Designing a nanobody against a bacterial beta-lactamase

This site poses a problem of mixed chemistry. Its helices and loops set greasy and aromatic side chains among amides, hydroxyls and charges, so a binder must cover nonpolar surface without stranding polar groups. All structures and binding effects here are computed rather than measured, and they may be mistaken.

Target sequence: MKKTFIALSLFTTLVHADLFNDGVKAYENGNYKEAMRLYEKAALQGNTNAQYNLGVMYANGKGVRQDFTKALKWFQIAADHRDASAQYNLGIMYENGRGVRQNKSQAKEFYGQACDNGLQLGCEAYKDLNEKGF

Starting nanobody (VHH): EVQLVESGGGLVQPGGSLRLSCAASGGISEGKPMGWFRQAPGKEREFVAAILWAFDKKAYADSVKGRFTISADNSKNTAYLQMNSLKPEDTAVYYCAKHNNASGADWGQGTLVTVSS

This is the structural model for those sequences.
């Protein structure tokens, strides 16, 4: 019973990981709408990399019309799961007023989160805004 | 995990140019930052350049701005660092890196660049 349950759980995990990897393959082949479909399924199942990639696709208008509001939403979901790249991109969005009203103090906070979660780019951006008095 | 393989390092005279390549065996995801770091003998590893992907932004260390250019070719799963106007101070092992949440980054093995007469 325990061995059978563990094996089934591992198989289910591998199938869910394949959704994200299939999305990456579709993206690399230029199938952006299919990539979004696969990323959305993976993201709804909690795949943080898929949540992040949806944010990037909306921010850049890849496979969909550019939409900073939806990009912000997906980056926030990934950032809540401690995705340092998403936290950094939220920093960029608040610093420049993309999809939200510009707020450099809020940008500094997101850059600090990215830094704390291991993205050195976040540390440098935090330091820059801090030195500017934000 | 992605395997990253750097190439293009070598010996070059001051003022010369080199182009480094970083091939990714699992594809280059356009989602996560990817870039280059370097480590000179006896010094800490330092940031050189990165592609941020979102917003089509690139970042450079102040010491290389105007001389180095980062780019990528997604059809070849390869990132590039074009290094112009090289100085002896650019001598280092150059590492390709791609951010990931589990380990902080995936790293290549490095390629040596020596700028010397």
């Amino acid at each position: 019973m325990k061995k059978t349950f563990i094996a089934l759980s591992l198989f289910t995990t591998l199938v869910h990981a394949d959704l994200f990897n299939d999305g990456v393959k579709a993206y690399e082949n230029g199938n952006y709408k299919e990539a979004m479909r696969l990323y959305e399924k993976a993201a709804l199942q909690g795949n943080t990399n898929a949540q992040y990639n949806l944010g990037v696709m909306y921010a850049n208008g890849k496979g969909v019309r550019q939409d900073f509001t939806k990009a912000l939403k997906w980056f926030q979901i990934a950032a809540d799961h401690r995705d340092a790249s998403a936290q950094y991109n939220l920093g960029i969005m608040y610093e420049n007023g993309r999809g939200v009203r510009q707020n450099k103090s809020q940008a500094k906070e997101f850059y600090g989160q990215a830094c704390d979660n291991g993205l050195q780019l976040g540390c440098e951006a935090y330091k820059d805004l801090n030195e500017k008095g934000f | 995990e992605v395997q990253l393989v750097e190439s293009g390092g070598g010996l070059v005279q001051p003022g010369g140019s080199l182009r480094l390549s970083c091939a990714a065996s699992g594809g280059i995801s356009e989602g996560k930052p990817m870039g280059w770091f370097r480590q000179a003998p006896g010094k800490e590893r330092e940031f050189v350049a990165a592609i941020l992907w979102a917003f089509d932004k690139k970042a450079y260390a102040d010491s290389v701005k105007g001389r180095f250019t980062i780019s990528a070719d997604n059809s070849k799963n390869t990132a590039y660092l074009q290094m112009n106007s090289l100085k002896p101070e650019d001598t280092a092992v150059y590492y390709c890196a791609k951010h990931n949440n589990a380990s902080g980054a995936d790293w290549g093995q490095g390629t040596l660049v020596t700028v010397s007469s």

Residues are numbered sequentially along each chain, not by an antibody scheme. Each mutant is made from the current lead, the best design so far, and compared with it. Edits always refer to the binder.

1. Q: His99 in CDR3 lies against the target's Ala84 and Leu119 and hydrogen-bonds to its Ser85. Does His99Leu weaken or strengthen predicted binding? A: It weakens it, and the edit is dropped. No reliable bound structure emerges. Leucine cannot hydrogen-bond through its side chain, so Ser85 probably loses a useful partner.

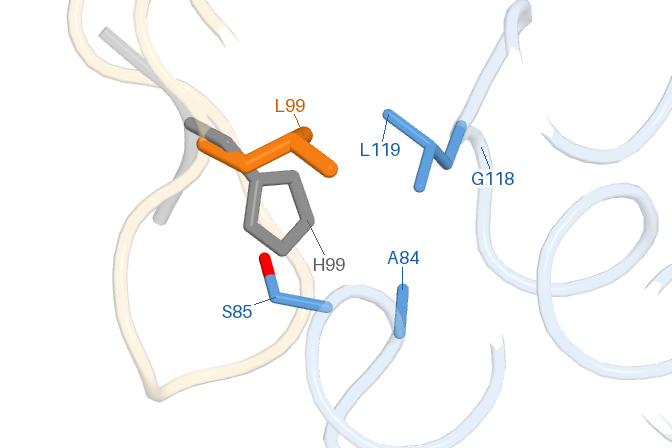
His99Leu near the target's Ala84, Ser85 and Leu119, with the old side chain gray, the new one orange and target residues blue. Only one of the repeated predictions is pictured each time, with dashes for its possible hydrogen bonds; only those that persist from model to model count as bonds in the text.

2. Q: Ala54 in CDR2 just grazes the target's Val56, Asn60 and Asn89. Is Ala54Gly a predicted upgrade? A: No, a downgrade, and alanine stays. The mutant cannot be placed on the target with confidence. Removing the methyl group may both sacrifice a little packing and loosen the loop.

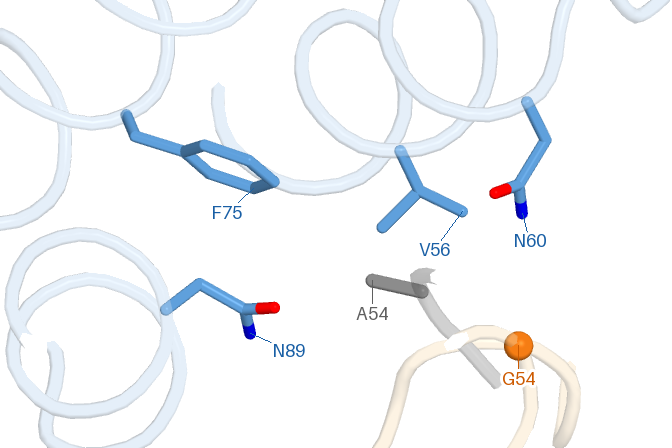
Ala54Gly with the target's Val56, Asn60, Phe75 and Asn89.

3. Q: Pro33 in CDR1 rests on the target's Ser85 and Leu121. Judge the Pro33Leu mutant: does predicted binding drop? A: Yes, it drops sharply, so proline stays. The binding geometry becomes uncertain. Proline's compact ring restrains the backbone, and leucine probably reproduces neither that shape nor that restraint.

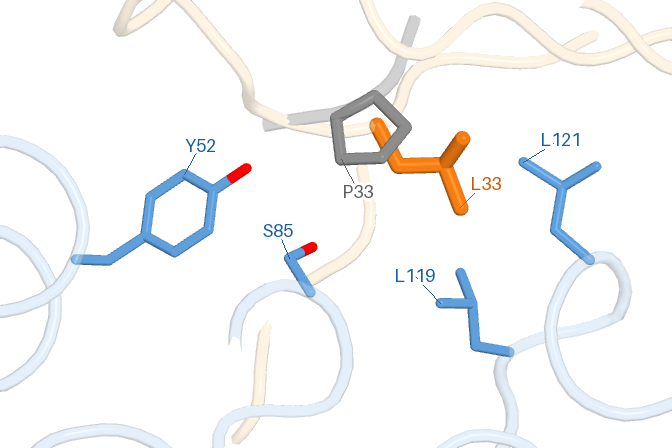
Pro33Leu beside the target's Ser85, Leu119 and Leu121.

4. Q: Phe55 in CDR2 contacts the target's Ala59, Asn89, Ile92, Met93 and Arg98. Does Phe55Trp improve predicted binding, or is it a liability? A: It improves it greatly, and this mutant becomes the current lead. Tryptophan keeps Ile92, Met93 and Arg98, loses Ala59 and hydrogen-bonds to Asn89. Elsewhere, binder Lys32 gains packing on target Ser85, and binder His99 on target Asp83. A broad ring bearing an NH plausibly suits this greasy patch with an amide at its edge, at least in this version of the loop.

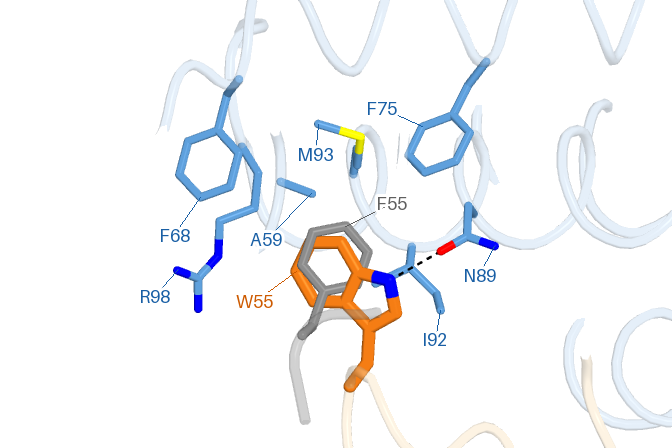
Phe55Trp among the target's Ala59, Asn89, Ile92, Met93 and Arg98.

5. Q: Leu52 in CDR2 leans on the target's Tyr88. What would you expect from Leu52Arg? A: Expect much weaker binding, so the edit is set aside. No dependable complex is modelled. A long, charged side chain probably fits poorly where leucine covers an aromatic ring.

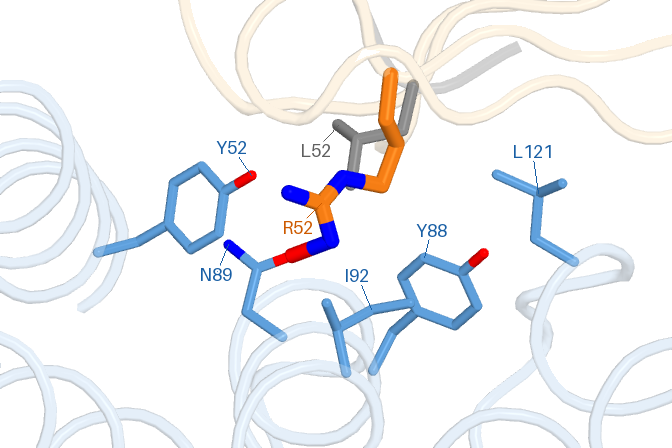
Leu52Arg near the target's Tyr88, Ile92 and Leu121.

6. Q: Ile51 in CDR2 only brushes the target's Leu121. What is the impact of Ile51Leu on predicted binding strength? A: It decreases, and isoleucine is kept. Leucine makes the same faint contact, but the binder's Lys32, His99 and Asn101 lose packing on the target's Ser85, Asp83 and Thr48, respectively. The effect seems indirect, perhaps arising from how this residue supports the binding loops.

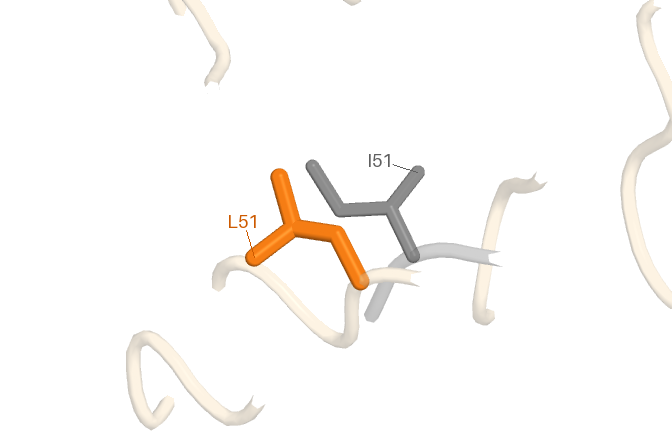
Ile51Leu, with no target residue close enough to be drawn.

7. Q: The binder's own Ala59, in CDR2, sits against the target's Glu124. Does Ala59Tyr weaken or strengthen modelled binding? A: It weakens it greatly, and the current lead stands. The mutant has no trustworthy placement. A large ring may be hard to accommodate where a methyl group already reaches the target.

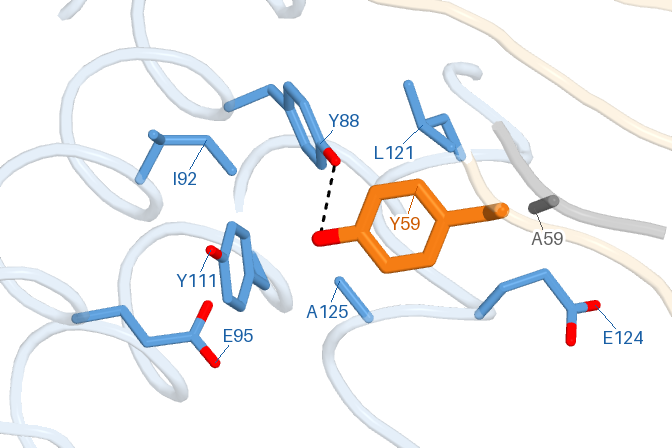
Ala59Tyr near the target's Tyr88, Leu121 and Glu124.

8. Q: Ala50 in CDR2 touches the target's Leu121. Is Ala50His an upgrade in predicted binding? A: No, a large downgrade, and it is discarded. Histidine still meets Leu121, while binder His99 loses its packing on target Asp83. That change hardly explains so large a loss, but a bulky polar ring is probably a poor neighbor for leucine.

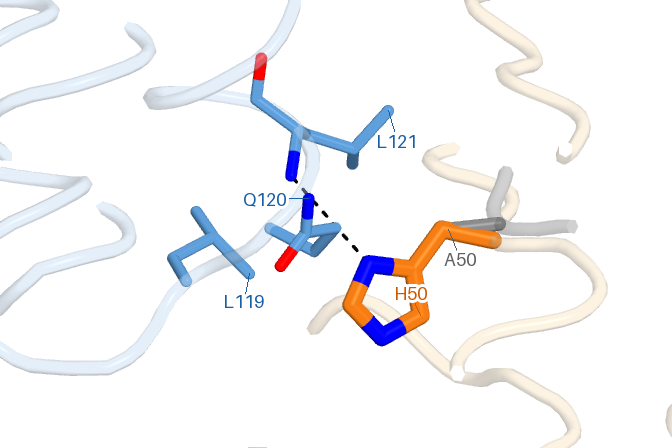
Ala50His beside the target's Leu119, Gln120 and Leu121.

9. Q: Ser29 in CDR1 has no persistent contact with the target. Judge the Ser29Arg mutant: does predicted binding drop? A: No, it holds about steady, and the current lead keeps serine. Arginine reaches the target's Glu28 without forming a salt bridge, and binder His99 loses contact with target Asp83. An added contact at the exposed rim may be worth little.

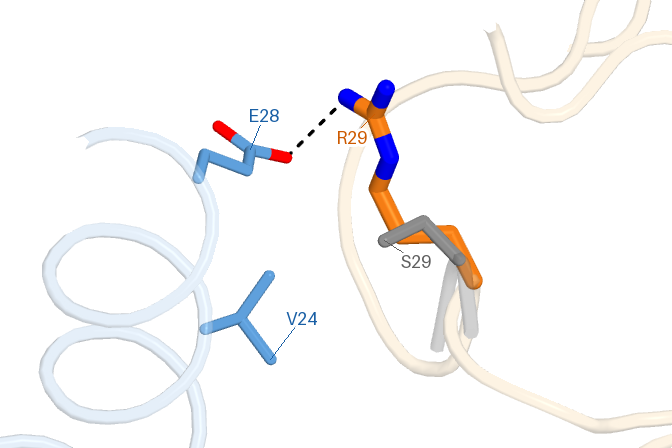
Ser29Arg with the target's Val24 and Glu28.

10. Q: Lys32 in CDR1 lies along the target's Tyr52 and Ser85 and forms a salt bridge with its Asp83. Does Lys32Arg improve computed binding, or is it a liability? A: It improves it, and joins Trp55 in the current lead. Arginine preserves those interactions and adds hydrogen bonds to the target's Asn49 and Ser85. Its guanidinium group can serve several polar partners at once, which probably outweighs the packing lost between binder His99 and target Asp83, and between binder Asn101 and target Thr48.

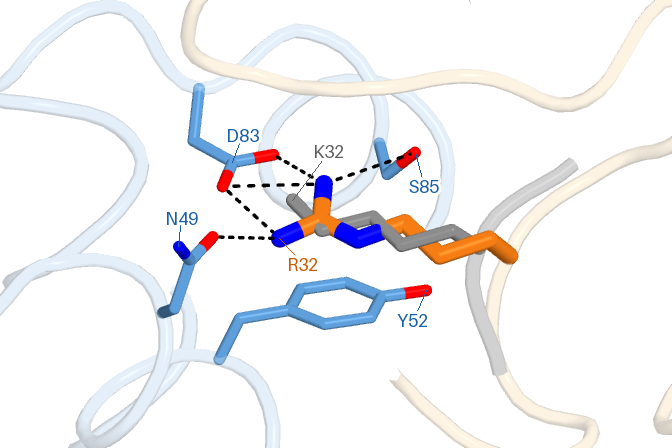
Lys32Arg among the target's Asn49, Tyr52, Asp83 and Ser85.

11. Q: Binder Ala50 still presents its methyl group to the target's Leu121. What would you expect from Ala50Ser? A: Expect weaker binding, so alanine remains. Serine keeps the Leu121 contact, but binder Asn101 slips off target Asp83. Since serine is small, size alone cannot explain the preference here. Polarity beside the leucine is probably unwelcome too.

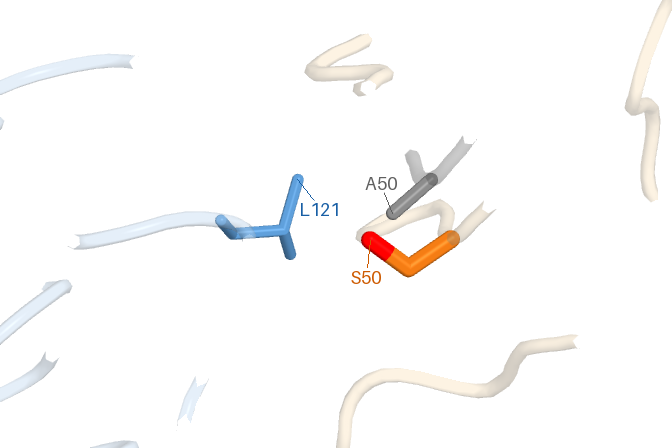
Ala50Ser next to the target's Leu121.

12. Q: In the current lead, Pro33 nestles against the target's Leu119 and Leu121. What is the impact of Pro33Val on predicted binding strength? A: It decreases steeply, and proline is retained. Valine touches both leucines. Binder Glu30 gains a hydrogen bond to target Asn60, while binder His99 loses packing on target Ser85. With leucine and valine both faring badly, proline's ring likely matters more than greasiness alone.

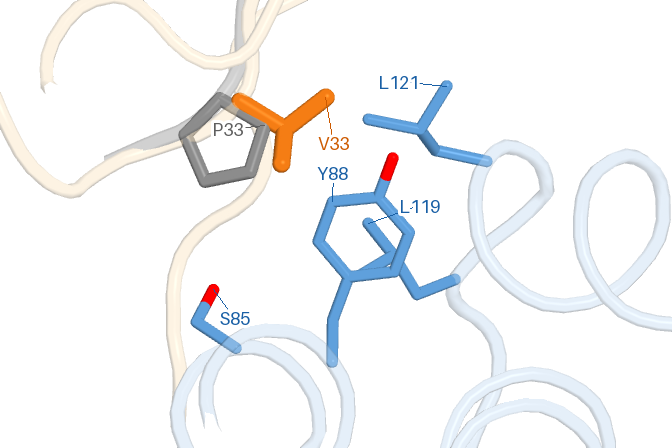
Pro33Val with the target's Ser85, Tyr88, Leu119 and Leu121.

13. Q: Binder Ala54 now makes only glancing contact with the target's Asn60. Does Ala54Leu weaken or strengthen predicted binding? A: It strengthens it, and the edit enters the current lead alongside Arg32 and Trp55. Leucine settles against the target's Val56, Ala59 and Asn60, and binder Trp55 also picks up target Ala59. Leucine appears to fill a largely nonpolar space that alanine underfills and glycine would leave emptier still.

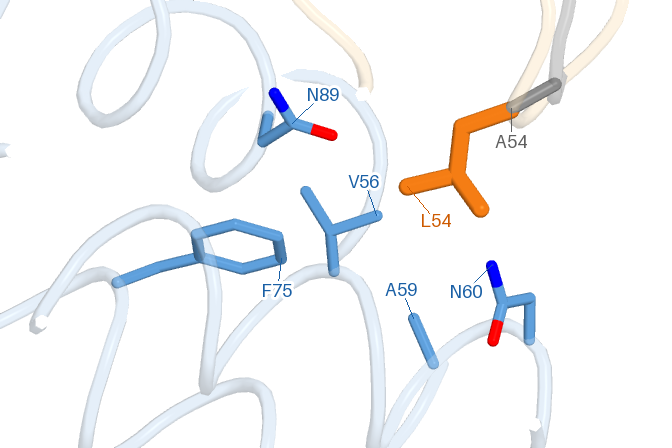
Ala54Leu against the target's Val56, Ala59 and Asn60.

14. Q: Binder Ala59 continues to abut the target's Glu124. Is Ala59His a predicted upgrade? A: No, a downgrade, and it is not kept. Histidine hydrogen-bonds to the target's Tyr88 and contacts its Leu121, while binder Glu30 gains target Val56. However, binder Arg32 loses its hydrogen bond to target Ser85, and the binder's framework residue Phe47 leaves Glu124. The larger side chain may nudge the whole nanobody out of position.

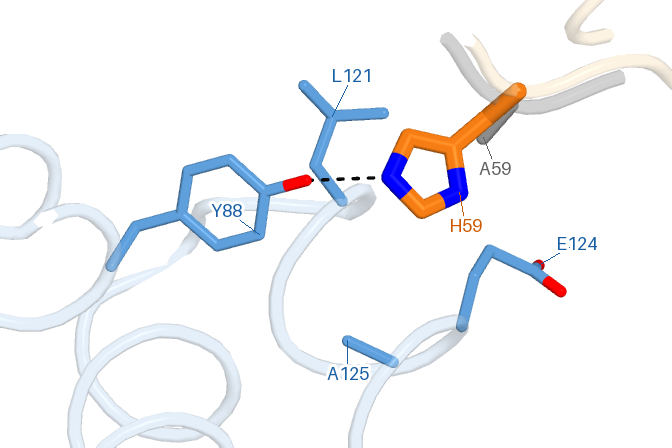
Ala59His near the target's Tyr88, Leu121 and Glu124.

15. Q: Binder Trp55 now covers the target's Ala59, Phe68, Ile92, Met93 and Arg98 and hydrogen-bonds to its Asn89. Judge the Trp55Phe mutant: does predicted binding drop? A: No, it holds roughly steady, and the current lead keeps tryptophan. Phenylalanine contacts Asn89, Ile92, Met93 and Arg98 but gives up the hydrogen bond, Ala59 and Phe68. Tryptophan's earlier advantage therefore seems to depend on context. Arg32 and Leu54 have arrived since, and either or both may compensate.

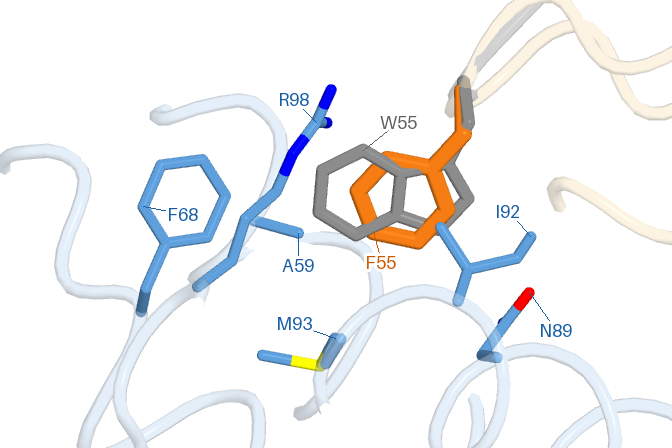
Trp55Phe among the target's Phe68, Asn89, Ile92, Met93 and Arg98.

16. Q: Binder Arg32 pairs with the target's Asp83, hydrogen-bonds to its Asn49 and Ser85, and lies against its Tyr52 and Ser85. Does Arg32Asp improve predicted binding, or is it a liability? A: It's a liability, so arginine stays. Aspartate merely grazes Tyr52. Binder His99 also loses its hydrogen bond and packing with Ser85, although binder Asn101 gains a hydrogen bond to Asp83. Aspartate is probably too short for this polar network, and its charge would repel Asp83.

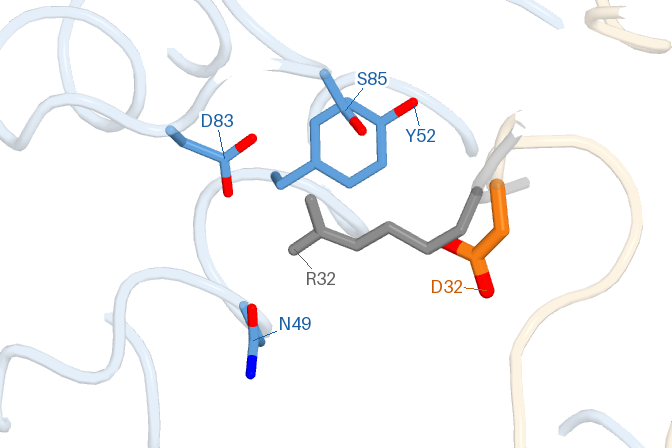
Arg32Asp with the target's Asn49, Tyr52, Asp83 and Ser85.

17. Q: Binder Ala59 still meets the target's Glu124. What would you expect from Ala59Tyr now that the current lead carries Arg32 and Leu54? A: Expect weaker binding, and again alanine stays. Tyrosine hydrogen-bonds to the target's Tyr88 and touches its Leu121, and the backbone of binder Gly26 hydrogen-bonds to target Glu28. But binder Arg32 loses its hydrogen bond to target Ser85, and binder Phe47 leaves target Gln120 and Glu124. As with histidine, local gains seem to cost the wider fit.

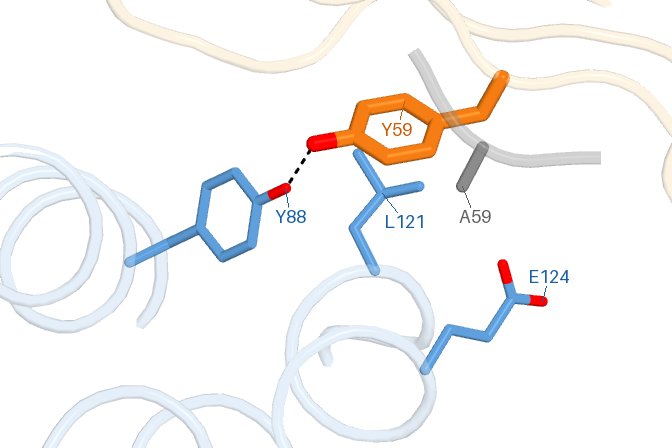
Ala59Tyr beside the target's Tyr88, Leu121 and Glu124.

18. Q: Binder Ile51 remains in faint contact with the target's Leu121. What is the impact of Ile51Asp on predicted binding strength? A: It decreases, and the edit is dropped. Aspartate makes no lasting target contact. Losing so light a touch explains little. Since leucine also does worse, isoleucine's particular shape may help support CDR2.

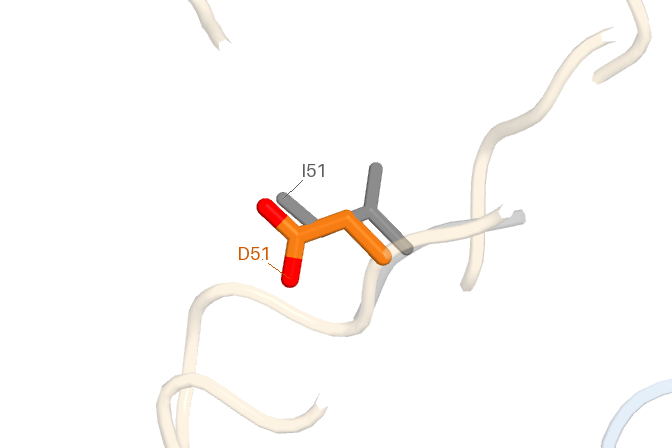
Ile51Asp, with no target residue near enough to appear.

The best design overall combines Lys32Arg, Ala54Leu and Phe55Trp. Its modelled interface is confident, and it is predicted to bind far better than the starting nanobody.

Final sequence: EVQLVESGGGLVQPGGSLRLSCAASGGISEGRPMGWFRQAPGKEREFVAAILWLWDKKAYADSVKGRFTISADNSKNTAYLQMNSLKPEDTAVYYCAKHNNASGADWGQGTLVTVSS

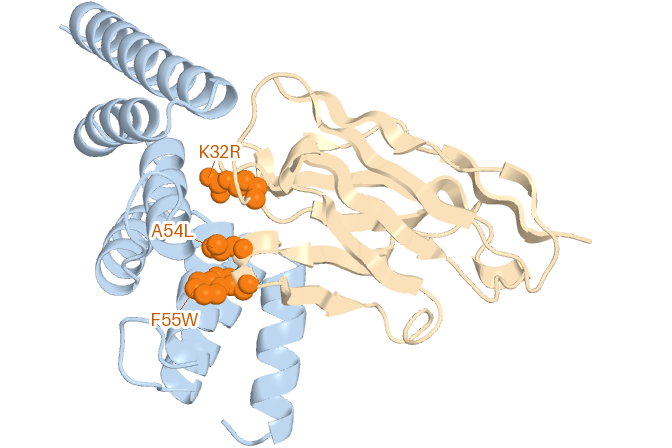
The final complex, with the target pale blue, the binder pale orange and side chains that differ from the start shown as orange spheres.

What does this target want from a binder? At the polar patch formed by the target's Asn49, Asp83 and Ser85, the predictions favor a long, positive hydrogen-bond donor at binder position 32, with arginine the best tried, and histidine at 99. On the greasier surface, they favor leucine at 54 against target Val56 and Ala59, leucine at 52 against target Tyr88, and an aromatic ring at 55 over target Ile92 and Met93. Tryptophan helps there early on, though phenylalanine does about as well in the final setting.

Around the target's Leu119, Leu121 and Glu124, the predictions favor compact binder residues, namely proline at 33 and alanine at 50 and 59, with isoleucine kept at 51. They disfavor rings at 59, polar groups at 50, arginine at 52, glycine at 54, leucine at 99 and an acid at 32. They also warn against valuing a new hydrogen bond without checking which contacts it costs elsewhere.